# Fitting a minibinder to a bacterial ferredoxin

The starting design was a 92-residue minibinder that laid its first helix and first strand against a 2Fe-2S ferredoxin from Pseudomonadota.

Target: MPKLLVRKHELICPHEVILDVNEGDNLCEVLLKNEINIEHACEMSRACTTCHVVLRAGFNSVVAPEEDEEDLLDRAWGLEAESRLSCQVIVGKEDLEIEIPKYTINHARE

Starting binder: SRYLQIIRIALQQSKMAYKERIPFVYVRANANDALSRNGMLMTRDLLRSLGFEVESEEEGGIIELIIKLDFKEAPELIRLLERAYLEEKRRQ

Predicted starting complex, target first:
């Protein structure tokens, strides 16, 4: 049974959390069920980038993003090589560690 | 490929930064993942070869590219980067 570690985020997840998850779980749904209120304005429909997370561990254990997810991610500020839309991530066989981005639209000006 | 993905990130973040008149682009990856780290260094070298001013830094398990945009040159450099991305995509 894989574990999901959610790194501290000052507003959304103020303390590090470790969750037991199941292979096949939707990552965004797991976060919401556990009171980690990630923005998800697109309602899991691949319409926006509000559910953006960075996979700090386990990135290679999940199915790679499809072109439409990559197209949406192109619009996200704070994009990293291991960035995903959490609504498109299905928990695989390995543990996951995620970080919710701290960046807003203007972080690149830093 | 991770290299292709990282080129795409650099391209799209540069386009967005140019449109918004932001003079720096930051691209970050896991320094402890060999594919990501090597892809970042290869992307840095590609960007430099096209004429971008770019530095790489590594701290706390993160490798970061810092791309400085000169707004007079940026449209041409971004066009060259897009062509390089499409050529790399074709090779795969």

The binder's first helix ran from the target's F59 and N60, past an acidic helix bearing E67, E70, D71 and D74, to W77. Its first strand lay along the target's E80 to E82 loop and reached A108 in the tail, while its second helix also met E82.

All structures and binding outcomes here were computed, and none has been measured. Each round made one or two swaps in the parent, meaning the best design up to that point.

## The acidic helix and an outlying binder loop

With R8->I + F24->T, the first round's binder was predicted to bind less avidly than the parent. The binder's R8 had formed salt bridges with the target's E67, E70, D71 and D74, while its F24 only grazed target A108. The variant could not be placed reliably on the target. Isoleucine offers nothing to a cluster of carboxylates, so the lost charge was the likelier cause, though F24->T may have contributed.

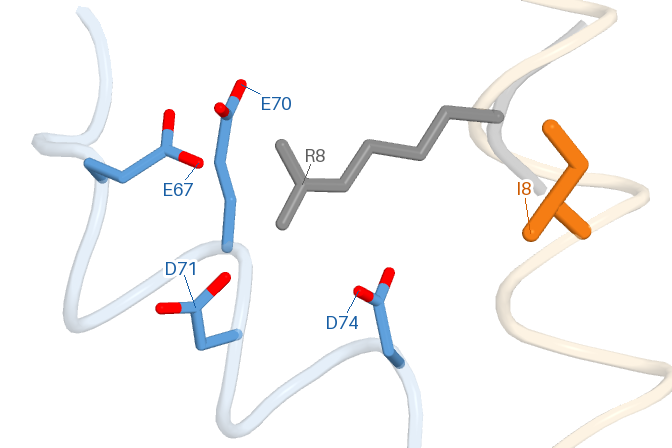
R8->I laid onto the parent's pose near target E67, E70, D71 and D74, with the old side chain gray, the new one orange and target residues blue. Only one of the repeated predictions is pictured each time, with dashes for its possible hydrogen bonds; the text counts only contacts that most of the models share.

In round two, modeling suggested that R8->L + S36->A loosened binding. Leucine could not replace the arginine's salt bridges, and alanine lacked the hydroxyl through which binder S36 hydrogen-bonded to target E82. No dependable binding position emerged, and either loss could have been responsible.

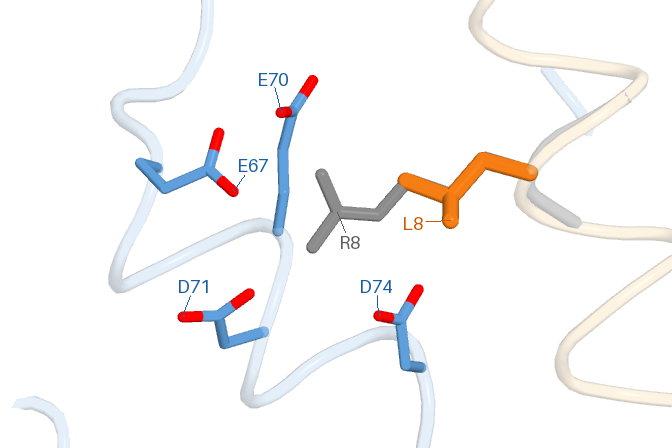
R8->L overlaid on the parent's pose, with target E67, E70, D71 and D74.

For G60->D, in round three, predicted binding was about equal to the parent's. This binder loop position made no lasting contact with the target as either residue. Elsewhere, binder R28 gained a hydrogen bond to the backbone of target H107 and leaned against R109, at the price of bringing like charges together. The swap was not kept.

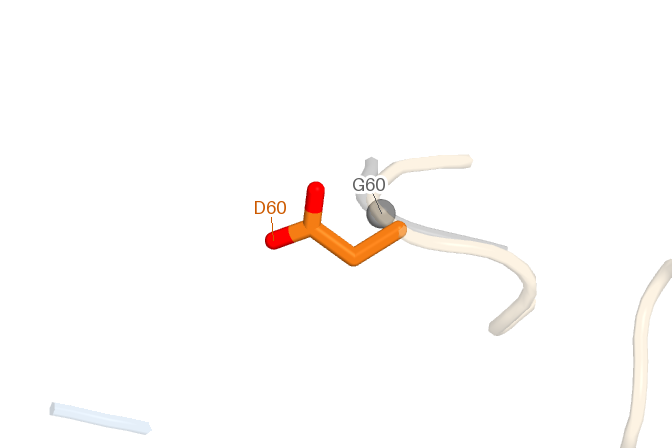
G60->D, with no target residue near enough to be drawn.

## Along the binder's first helix

The Q5->E + I22->L variant of round four was predicted to engage the target less strongly. Binder Q5 had rested on target A81 and hydrogen-bonded to its backbone, whereas binder I22 just brushed target W77. The variant's placement was uncertain. Glutamate cannot donate a hydrogen bond as glutamine does, and it would have put negative charge near target E70, a plausible explanation that the second swap left unproven.

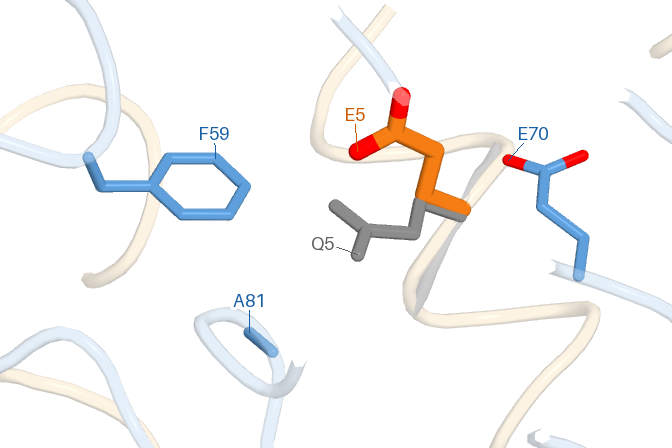
Q5->E laid onto the parent's pose, with target F59, E70 and A81.

With Q12->N + S56->E, round five's binder was expected to bind more avidly. Binder Q12 had simply lain against target D74, and the shorter asparagine kept that contact while adding a hydrogen bond. Binder position 56 had no consistent target contact before or after. A better-placed amide was a reasonable explanation, but neither swap was tried alone. Both went into the new parent.

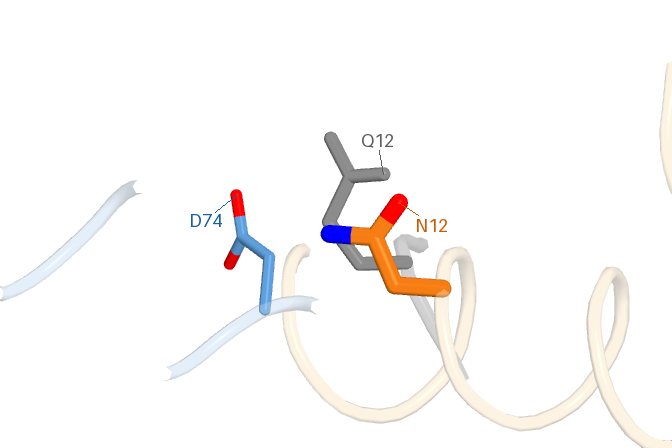
Q12->N beside target D74.

The model for round six indicated that Q13->F + M16->I weakened binding. Binder Q13 had hydrogen-bonded to target N106 and the backbone of A76, and phenylalanine traded those bonds for contact with L79. Binder M16 had lain across target R75 and W77, which the shorter, branched isoleucine no longer held. Binder Q5, R8 and I22 also lost some packing. The new greasy contact apparently did not make up for these losses.

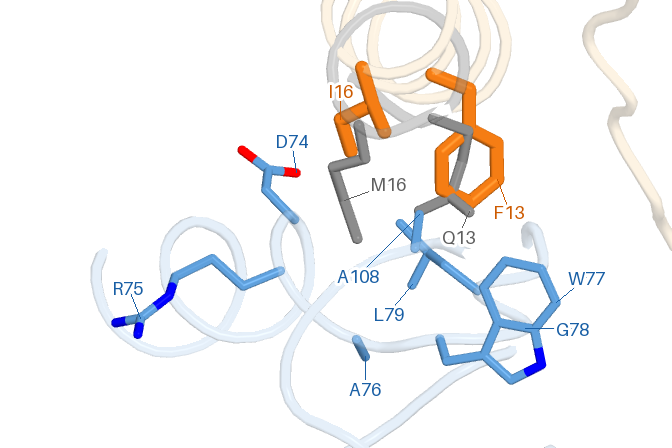
Q13->F + M16->I, with target residues including R75, A76, W77 and L79.

Predicted binding for Q13->V + V25->L, in round seven, fell far below the parent's. Valine could make none of binder Q13's hydrogen bonds and is also less comfortable in a helix. Binder V25 had scarcely met target N106, although enlarging it could have disturbed the binder's own packing. With no trustworthy model of the complex, these possibilities stayed unresolved.

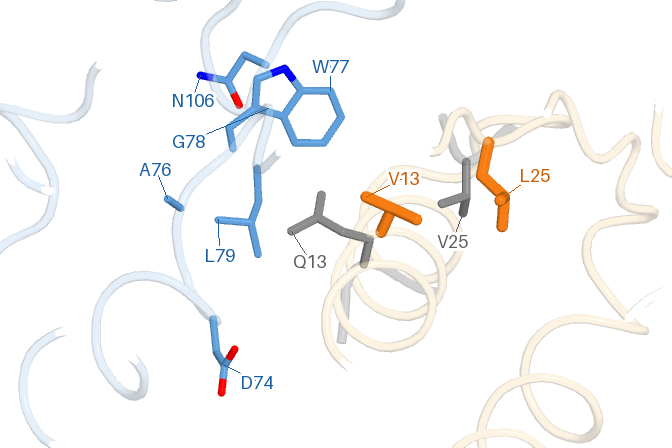
Q13->V + V25->L, with target residues including A76, W77, L79 and N106.

## The binder's first strand and the polar contacts around it

In round eight, the Y26->F variant was computed to engage the target about as strongly as the parent. Binder Y26 had rested on target H107 and A108, with its backbone hydrogen-bonded to N106. Phenylalanine kept no persistent contact, and binder Q5 stopped packing against target A81. That so much changed to so little effect suggested these contacts contributed little. The parent stayed.

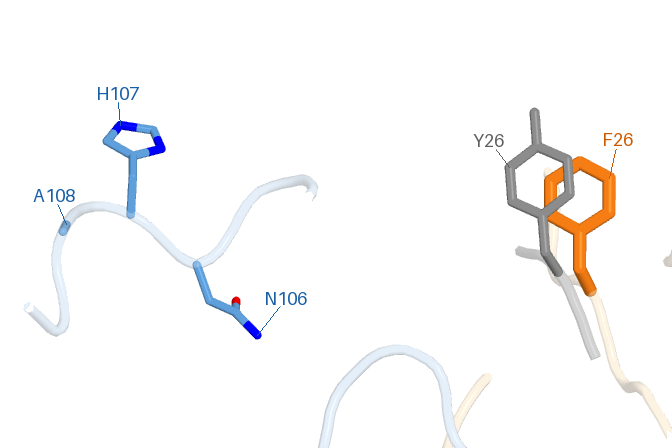
Y26->F near target N106, H107 and A108.

With R28->I + S36->R, round nine's binder was expected to bind far less avidly, and it found no convincing position on the target. Binder R28 had packed against target E80 and R109, paired backbone to backbone with A81, and hydrogen-bonded to the backbone of H107. Isoleucine lacked its reach and polar tip. Arginine at binder position 36 might seem a natural partner for target E82, but it may have been too bulky for the serine's place. The two effects could not be separated.

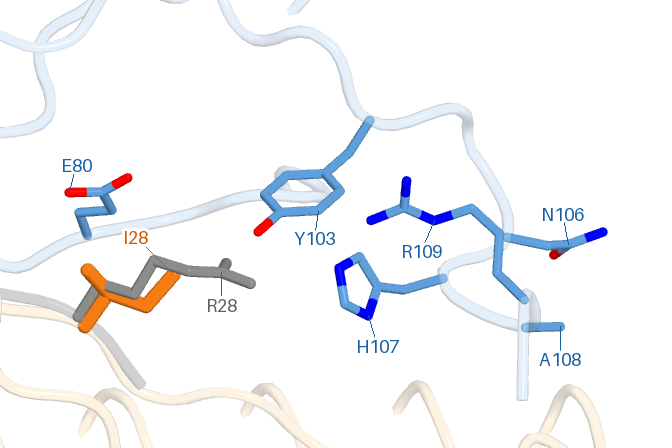
R28->I, with target residues including E80, H107, A108 and R109.

Modeling in round ten suggested that R8->H + I9->V greatly loosened binding. In this parent, binder R8 formed salt bridges with target E70, D71 and D74, and binder I9 sat against target L79. Histidine is shorter than arginine and mostly uncharged, and valine offers less hydrophobic surface than isoleucine. Both could have mattered, though the predicted complex was too uncertain to show how.

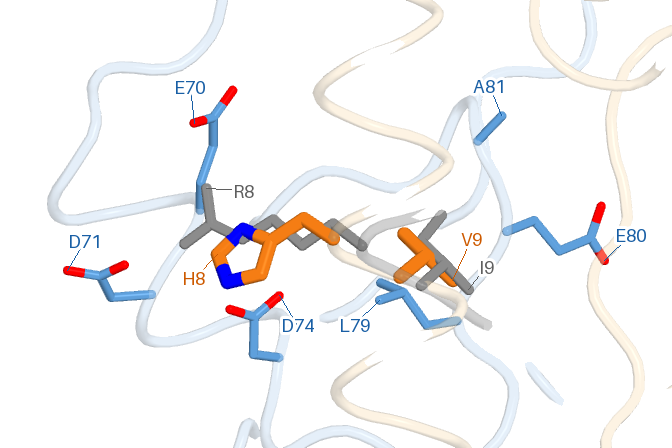
R8->H + I9->V, with target residues including E70, D71, D74 and L79.

For R8->A + F24->L, in round eleven, predicted binding was far worse than the parent's, without a reliable placement. Alanine removed the binder's salt bridges at position 8, while binder F24 had only skimmed target N106. Isoleucine, leucine, histidine and alanine had now all accompanied losses at position 8. Each came with another swap, but the pattern pointed to a need for a long, positive side chain.

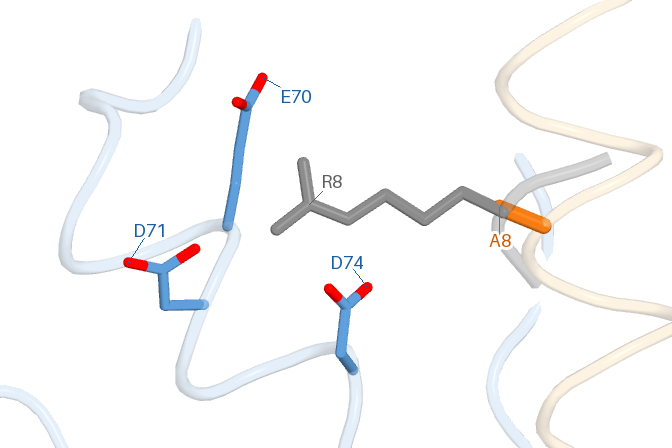
R8->A opposite target E70, D71 and D74.

## Around the target's E82

The A29->R variant of round twelve was predicted to engage the target much less strongly. Binder A29 had made only glancing contact with target E80, A81 and E82, and the variant did not settle into a credible complex. Despite the nearby acids, arginine probably had too little room, either against this loop or within the binder's fold.

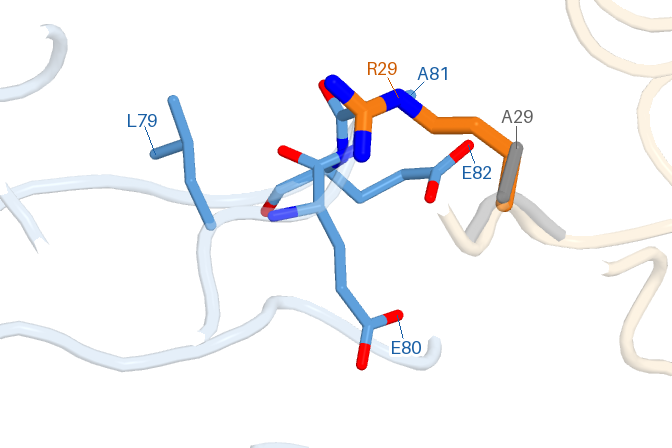
A29->R superimposed on the parent's pose, with target L79, E80, A81 and E82.

With S36->D, in round thirteen, the binder was expected to bind far less avidly, and its placement became doubtful. This swap alone replaced the binder's hydrogen-bond donor to target E82 with a negative charge that would repel it. Together with the paired alanine and arginine swaps, it suggested that the site suited a small, neutral donor.

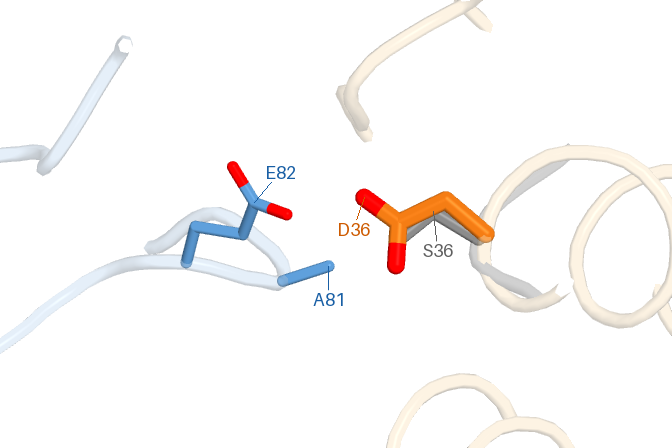
S36->D next to target A81 and E82.

## The target's tail

The model for round fourteen suggested that I7->M + Y26->H tightened binding. Binder position 7 had no regular target contact as either residue. Histidine at binder position 26 gave up the tyrosine's contacts with target N106 and H107 and only grazed A108, while binder Q5 lost its packing on target A81. The contacts did not explain the gain, and neither swap could be credited alone. Both were carried into the new parent.

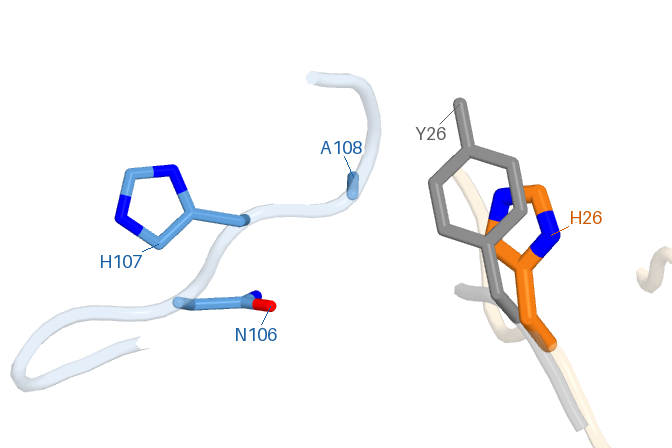
Y26->H alongside target N106, H107 and A108.

Predicted binding for H26->F + I62->V, in round fifteen, was weaker than the parent's. Phenylalanine at binder position 26 lay more fully against target A108 than histidine had. Binder I62 had lightly touched target R56 and E80, and valine retained only the touch on R56. Extra contact with the tail was evidently no guarantee of a gain, but the cost could have come from either swap.

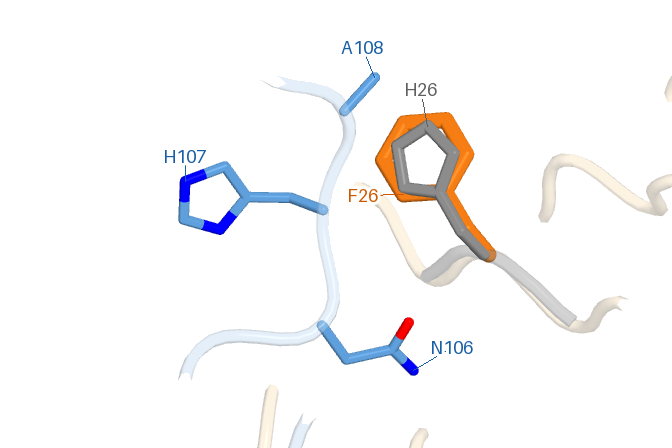
H26->F with target N106, H107 and A108.

## Between the target's F59, E70 and A81

In round sixteen, the Q5->R variant was computed to engage the target far more strongly. Arginine at binder position 5 kept glutamine's hydrogen bond to the backbone of target A81. It added another to the backbone of S83, packed against F59 and formed a salt bridge with E70, taking that partner over from binder R8. Elsewhere, binder F24 settled on target A108, and binder K89 paired with target E67. Arginine's length, charge and hydrogen-bond donors seemed well matched to this site, and the variant became the parent.

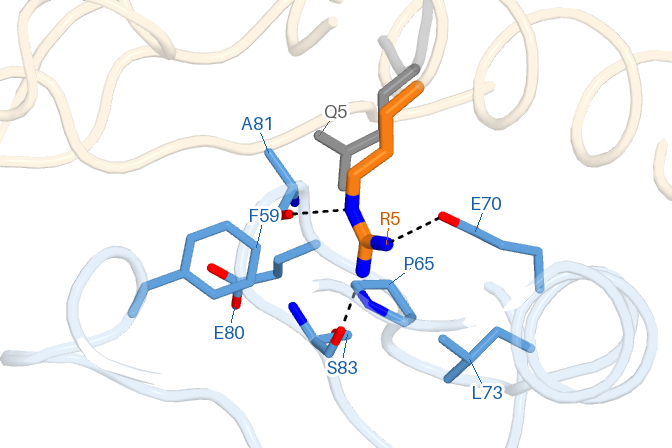
Q5->R among target residues including F59, E70, A81 and S83.

With R5->L + Q13->H, round seventeen's binder was predicted to bind far less avidly. Leucine at binder position 5 rested on target A81 but lost all the arginine's polar bonds and its contact with F59. Histidine at binder position 13 exchanged a hydrogen bond to target N106 for one to the backbone of A76, plus contact with L79. Binder R8 regained target E70, and binder F24 lost its packing on target A108. Losing R5 probably explained much of the drop, though the histidine may have shared in it.

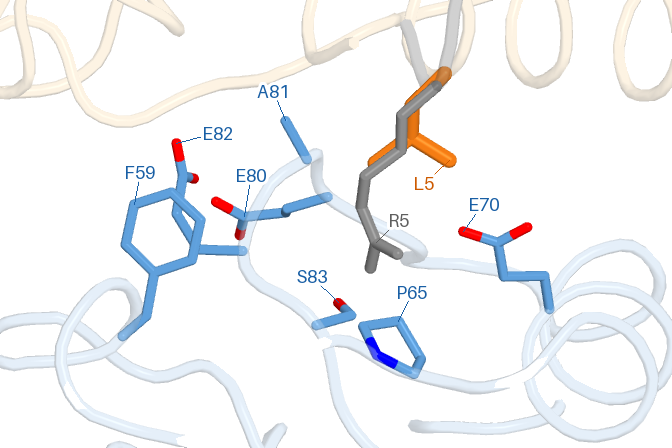
R5->L among target residues including F59, E70, A81 and S83.

## What this target wants from a binder

The best design came from round sixteen and carried Q5->R + I7->M + Q12->N + Y26->H + S56->E. It was predicted to bind far better than the start, with a confidently modeled interface.

Final binder: SRYLRIMRIALNQSKMAYKERIPFVHVRANANDALSRNGMLMTRDLLRSLGFEVEEEEEGGIIELIIKLDFKEAPELIRLLERAYLEEKRRQ

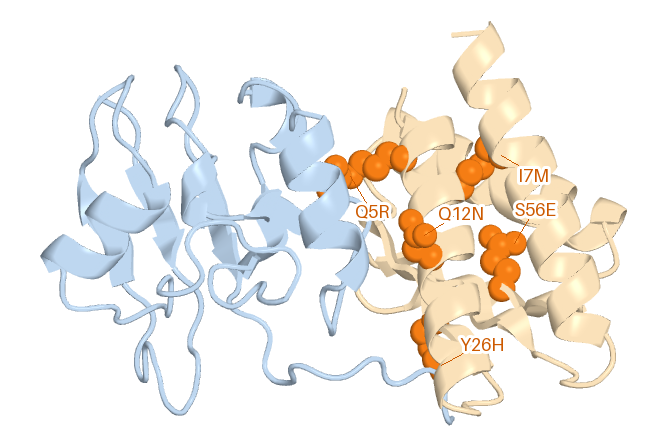
The final complex, with the target pale blue, the binder pale orange and the side chains that differ from the start as orange spheres.

The predictions favored long, positive side chains on the binder's first helix, facing the target's acids. Binder R5 had the clearest support, reaching target E70 and the backbone of A81 and S83 while lying against F59. Binder R8 covered target E67, D71 and D74. Further along, the favored design used N12 and Q13 to hydrogen-bond to target D74 and N106, I9 to cover target L79, and M16 to span target R75 and W77. The evidence for all of these except R5 came from paired swaps.

At the target's E80 to E82 loop, the predictions favored keeping the binder's R28, a small residue at position 29 and a small, neutral hydrogen-bond donor at 36. In the final model, binder F24 and H26 also lay against target A108 and reached E110, although the rounds gave no simple rule for this tail.

The predictions argued against putting acids opposite target E70 or E82, replacing polar contacts with hydrophobic ones, and crowding binder position 29. Even on this acidic surface, an added arginine appeared to help only where it had room and partners within reach.